The target was a CobQ/CobB/MinD/ParA nucleotide binding domain-containing protein from an unclassified Pyrobaculum, and the sequence used may represent just one domain of it. The site combined a helical surface, carrying hydrophobic, polar and charged side chains, with a neighboring loop and the strands beside it. The binder was a helical minibinder of 82 residues. Every structure and binding outcome here came from prediction, and nothing was measured.

Target sequence: MAVLVTSLDGGVGKTTLAAAMAYHAAVDRGQPALLIDADWEKAELSQLARAEHGPGWLSPFLTGEEPRVHKIRDSLYLVPGYDAAEAYQSYDFQISELEKALEAWVEGLPAFAASRGLPPAAIIDTTPTLRLSFLTRLKEKGVRIVFVADVRAVSRVSDIKAEQYASYFRLADAVVVNHTSFFARNAAPYTIRRVPTPKDLHWEAVAKAIIRNRHNRKTVEALLHKVFPAP

Starting binder sequence: SLERAKEALRKARRRGASAEVIYVAFVLFLFYDDEEIKKFLKDLEEEIEELEEKIKDDPDEDDVEELKEMKKESEQLEEVLQ

The two are predicted to dock like this:
Amino acid sequence: MAVLVTSLDGGVGKTTLAAAMAYHAAVDRGQPALLIDADWEKAELSQLARAEHGPGWLSPFLTGEEPRVHKIRDSLYLVPGYDAAEAYQSYDFQISELEKALEAWVEGLPAFAASRGLPPAAIIDTTPTLRLSFLTRLKEKGVRIVFVADVRAVSRVSDIKAEQYASYFRLADAVVVNHTSFFARNAAPYTIRRVPTPKDLHWEAVAKAIIRNRHNRKTVEALLHKVFPAP
Amino acid sequence: SLERAKEALRKARRRGASAEVIYVAFVLFLFYDDEEIKKFLKDLEEEIEELEEKIKDDPDEDDVEELKEMKKESEQLEEVLQ
């Protein structure tokens, strides 16, 4: 079982939502989970988790090395994405090659988890550069798609960009609207209210900041019930 | 429909609506039919009334500010949806 968290824009709170989802699953539900940093533009989740540099999810395709998995909490394990970010930044892999590698990785996820004694349930934080056709193929393989949008970013889009947003909104299993101050629950079934940024940018502090808000906690609970159900 | 959603987005911008109202107008026409939009507006009015009653019994500075924003955004949304 896998849920993929993505967006069209950077800076929309995609990674903080993925961290909050992981925290709620592992800590509040006691549900063992794999957290995968597939954001090859920033590897932000790996940095927030203070993972050491080394082999990540892309390394089997680069060098044949297995990923170094980091236990970041009881019942929660991180597969870092520094290798994919370095490969992207150095132009060693094009976006299409990274998408193919990620697709192969997702297909192999049950075998990987079994061989390592790891949870077969994964939350995958991704780059905002993923193509609609790629996400469609992942969804056909049973991956659930969570699409994150920022209210301000959507409010300023051109007609062309609005069409892109509409296409991703329709594809996604859940749309999450971040940084809201409006109580329009029926129009946006998953909303995350803006919260103060923690001084120490650690993944757990970031996740707790989201979940401490009562509205946000209910949203994360409902979201996980839909896209990451407990066994 | 997408065409109605794009028109709603442009109309909300022309009226100087907040980012959240522009977004909500876009989503309502993208995903919901006229009956669902009507229900959304009714539910929003009920939420405003509930907060008004809460404030009468227990005035709270955050709730008062929230009510002010909700009323402003509700009025903007109604103008866009006309």

In the starting model, the binder's first helix ran along the target's S155, R156, D159 and E163. Its second helix lay across the target's V151, V154, A162, A166 and F169 and reached the loop spanning T180 to P189, which the third helix also touched. Each variant carried one mutation and was compared with the working design, meaning the best sequence up to that point, initially the starting binder.

The A19P variant's engagement with the target likely remained steady. A19, in the binder's second helix, rested against the target's R152, and proline kept that contact. Proline is often tolerated near the beginning of a helix, where its missing backbone NH matters little, which may explain the result. The working design kept alanine.

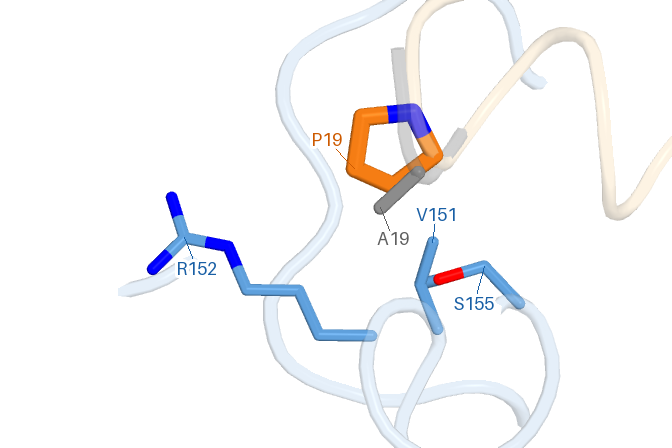
A19P near the target's V151, R152 and S155, with the old side chain in gray, the new one in orange and target residues in blue. Each close-up shows one of several predicted models, with close polar atoms joined by dashes; the text goes by what most predictions agree on, which may be fewer bonds.

Swapping in R13L left the binder a weaker predicted partner for the target. From the first helix, R13 had hydrogen bonded to the backbone of the target's S155 and V157 while lying against R156. With leucine, the binder could no longer be placed reliably. Leucine has neither arginine's reach nor its hydrogen bond donors, so losing that backbone anchor was the probable cause. Arginine stayed.

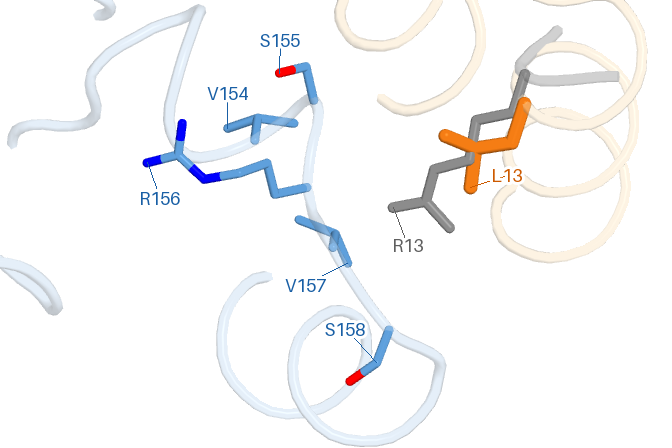
R13L beside the target's S155, R156 and V157.

In terms of binding, L30P presumably made the binder inferior to the working design. L30, in the second helix, had covered the target's A166 and F169, and the proline variant yielded no dependable model of the complex. A proline this far into a helix interrupts backbone hydrogen bonding, so the damage could have come from a distorted helix as well as from lost hydrophobic contact. It was dropped.

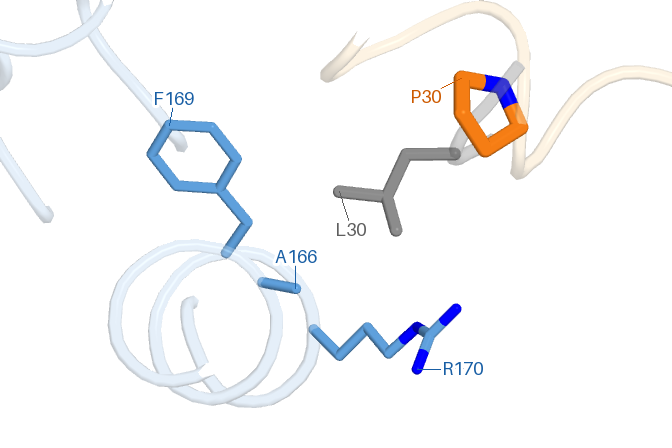
L30P, with the variant laid onto the earlier design's pose, near the target's A166, F169 and R170.

The M70R mutation spared predicted affinity. M70, in the binder's fourth helix, only grazed the target's F183, and arginine put a positive charge near the target's R185. Like charges would normally be unwelcome, but a flexible side chain at the rim of an interface may be screened by water. With no gain, methionine remained.

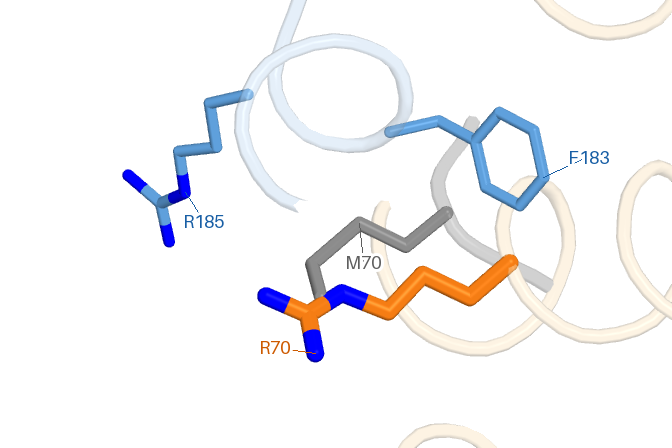
M70R near the target's F183 and R185.

When R10K was introduced, the computed verdict was essentially no change. R10, in the first helix, formed a salt bridge with the target's D159, and lysine formed one too. This suggested that a positive charge on a long side chain was sufficient here. The working design retained R10.

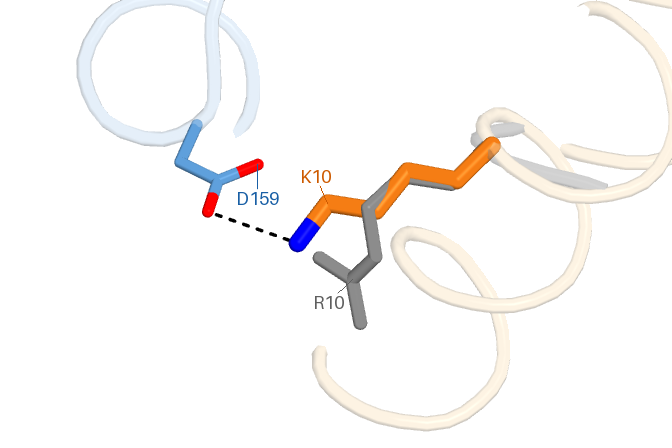
R10K facing the target's D159.

The F26I variant's engagement with the target likely faded. F26 projected from the second helix into the hydrophobic patch formed by the target's V154, A162 and F169. With isoleucine, the binder's position became uncertain. Isoleucine is hydrophobic too, but it is shorter and branches next to the backbone, so it probably could not fill the space the ring had occupied. Phenylalanine was kept.

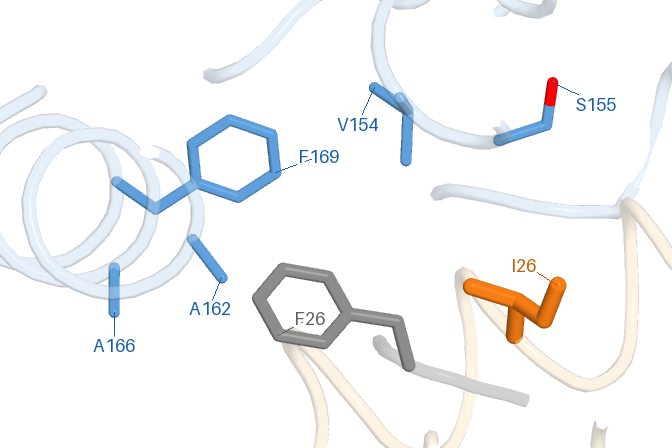
F26I among the target's V154, A162 and F169.

Exchanging E20 for lysine, E20K, gave a binder expected to hold the target more weakly. E20, early in the second helix, had lain against the target's T180 and S181 and hydrogen bonded to both the backbone and the side chain of S181. The lysine variant found no convincing binding arrangement. A carboxylate can accept hydrogen bonds from a backbone NH and a hydroxyl, whereas lysine's charged amine only donates, which plausibly undid this attachment to the loop. The mutation was discarded.

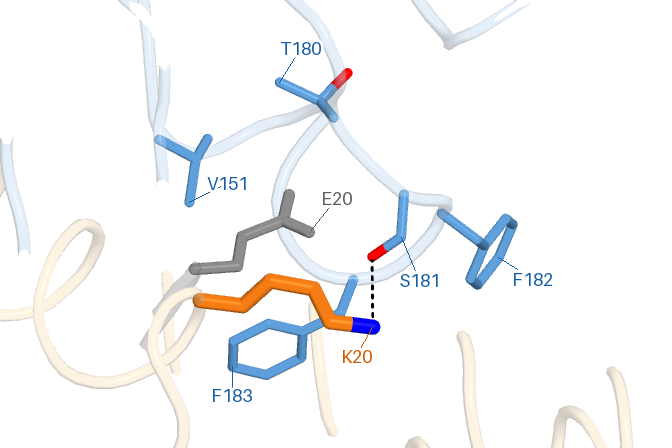
E20K next to the target's T180, S181 and F183.

As a partner for the target, L2F was presumably on par with the working design. L2, at the start of the first helix, touched the target's E163. Phenylalanine reached A162 and A166 as well, and elsewhere the binder's M70 picked up the target's F182. The wider footprint brought no clear benefit, perhaps because leucine already supplied enough cover at this edge. Leucine stayed.

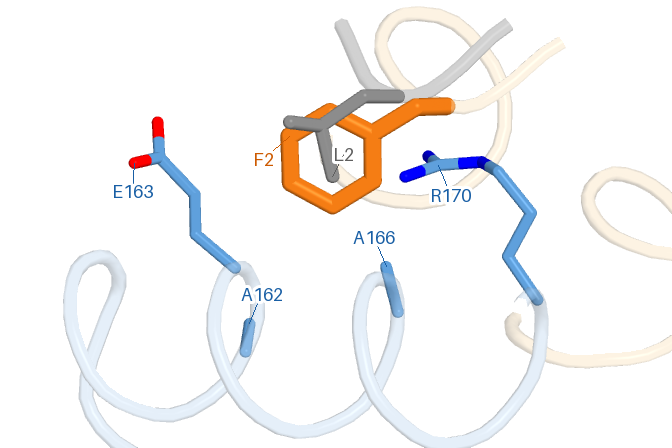
L2F over the target's A162, E163 and A166.

The A19F mutation left modelled affinity about where it was. The ring kept alanine's contact with the target's R152 and added S155, while the binder's F26 lost touch with the target's F169. Since alanine, proline and phenylalanine all fared alike, position 19 appeared to be a permissive spot. The starting sequence remained the working design.

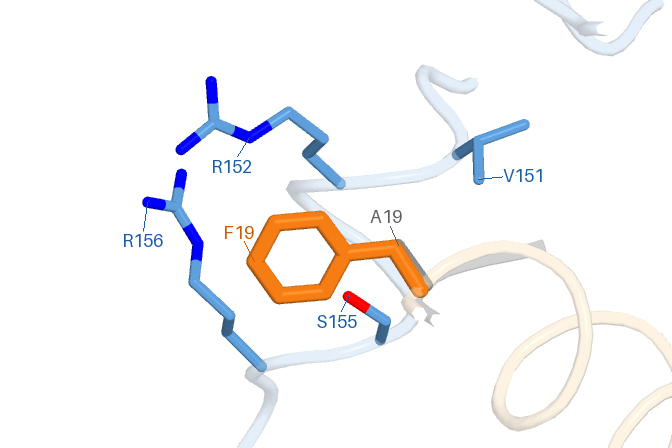
A19F beside the target's R152 and S155.

With E73N in place, the predicted verdict was a large improvement. E73, in the fourth helix, had only brushed the target's S181, whereas asparagine settled against F183. The binder's F31 also gained the target's V175 and P189, and its M70 gained F182. In exchange, the binder's R13, A19 and F26 lost their packing against R156, R152 and F169, respectively.

A shorter, neutral side chain probably sat more comfortably by the aromatic F183 than a carboxylate, which is costly to remove from water, and the scattered changes suggested that the binder had shifted toward the loop. The new M70 contact was unlikely to explain the gain alone, since it had also appeared with L2F. The E73N variant became the working design.

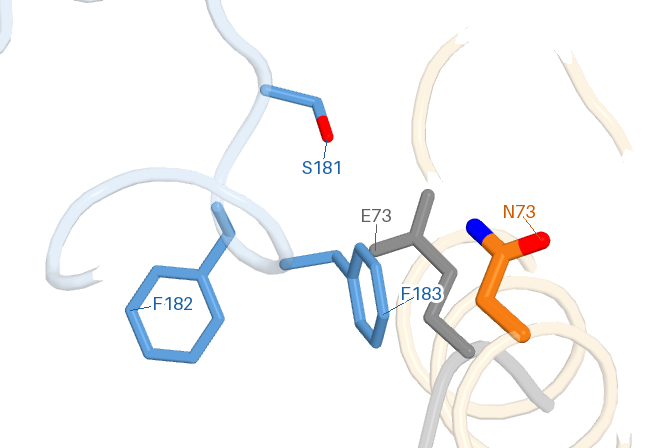
E73N near the target's S181, F182 and F183.

On that background, the L2G variant's hold on the target likely weakened. Leucine had leaned on the target's E163, and glycine made no lasting contact. Taken with L2F, this suggested that the position benefited from a substantial side chain but gained little from going beyond leucine. Glycine's poor helix propensity may also have contributed. L2 was retained.

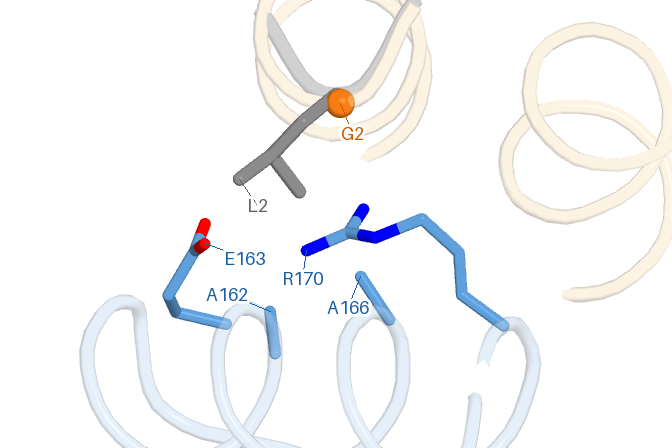
L2G near the target's A162, E163 and A166.

Swapping in V24W produced a far weaker binder in the predictions. V24, in the second helix, had nestled against the target's F183, A184 and A187. Tryptophan instead hydrogen bonded to T180 and touched F182, P189 and T191. The binder's E20 made new contacts with T180 and the F182 backbone, but both E20 and the binder's V21 lost F183, and its V27 lost A187. The bulky ring seemed to have disrupted a close fit with the loop, and the new hydrogen bonds did not compensate. Valine stayed.

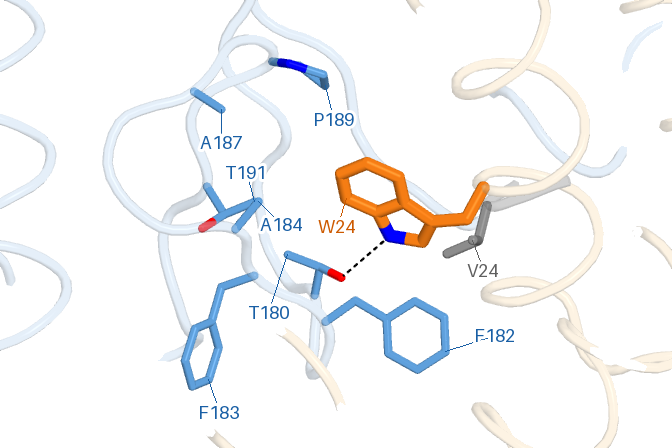
V24W at the target's T180, F182, F183, A184, A187, P189 and T191.

For binding the target, Y23V presumably made the binder far superior to the working design. Y23, also in the second helix, had contacted the target's V151, V154 and V177. Valine kept V151 and V154, gave up V177 and added S155. Meanwhile the binder's R13 regained its packing against R156, and its E20 added contacts with T180 and A184. Tyrosine may have been too large, propping the helix away from the surface, so that a compact hydrophobic residue let the neighboring anchors seat better. Y23V was carried forward together with E73N.

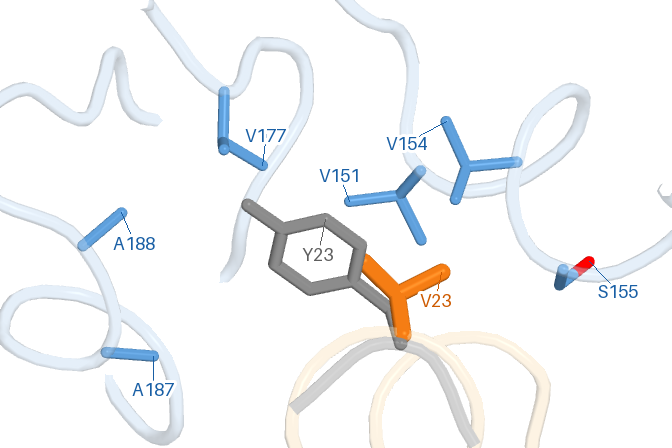
Y23V among the target's V151, V154, S155 and V177.

The E69D mutation had no appreciable effect on computed affinity. Neither glutamate nor aspartate at this fourth-helix position kept up any contact with the target, and the charge was unchanged, so there was apparently little to gain or lose. The working design kept E69.

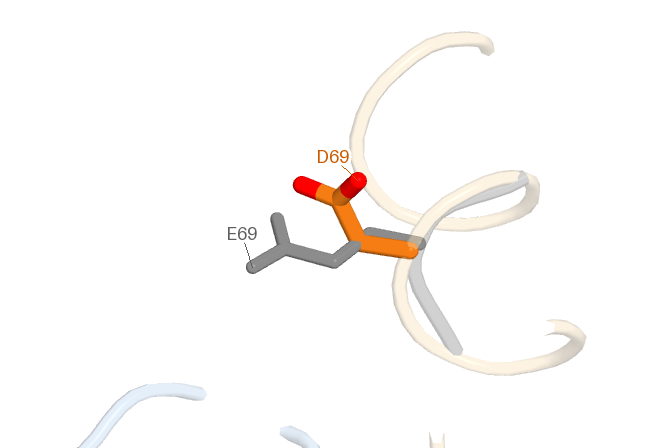
E69D, with no target residue close enough to be drawn.

When E20D was introduced, the prediction was impaired binding. By then, the binder's E20 lay against the target's V151, T180, S181, F183 and A184 and still hydrogen bonded to both parts of S181. Aspartate kept a hydrogen bond to S181 and the contact with F183, but lost the backbone bond and the remaining packing. Elsewhere, the target's A166 gained the binder's L2 and lost its L30. Together with E20K, this implied that the site needed glutamate's length as well as its ability to accept hydrogen bonds. E20 was kept.

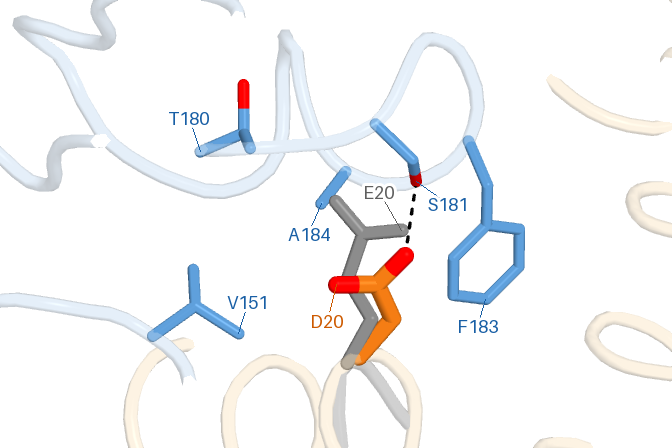
E20D near the target's V151, T180, S181, F183 and A184.

The best design overall was therefore Y23V/E73N, which was predicted to bind far better than the starting sequence and had a confidently modelled interface.

Final binder sequence: SLERAKEALRKARRRGASAEVIVVAFVLFLFYDDEEIKKFLKDLEEEIEELEEKIKDDPDEDDVEELKEMKKNSEQLEEVLQ

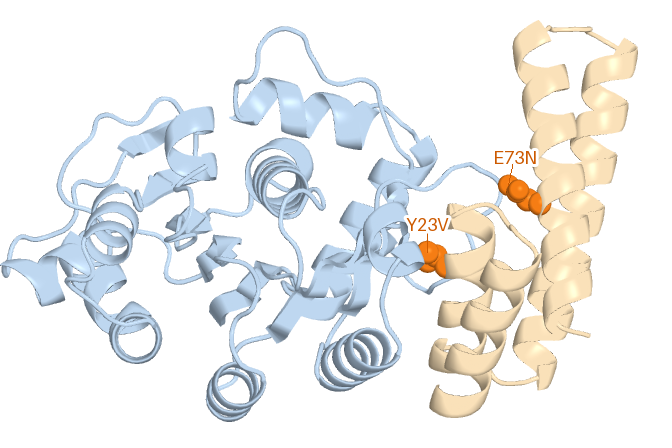
The final complex, with the target in pale blue, the binder in pale orange and the side chains changed by Y23V/E73N as orange spheres.

The predictions favored a binder held by polar anchors and closely fitted hydrophobic side chains. The anchors were arginine at binder position 13, bonding to the target backbone from S155 to V157, and glutamate at 20, bonding to the target's S181. On the target's helical surface, they favored a compact valine at binder position 23, phenylalanine at 26, leucine at 30 and leucine or phenylalanine at 2, while either arginine or lysine served at 10, opposite D159. Against the target's loop, they favored a small hydrophobic residue at binder position 24 and a short, neutral one at 73, beside F183. Binder positions 19, 69 and 70 tolerated the changes tried.

The choices they disfavored were large aromatics at binder positions 23 and 24, glutamate at 73, a shortened or charge-reversed residue at 20, leucine at 13, isoleucine at 26, proline at 30 and glycine at 2. Matching each side chain to the available space appeared to matter more than adding bulk.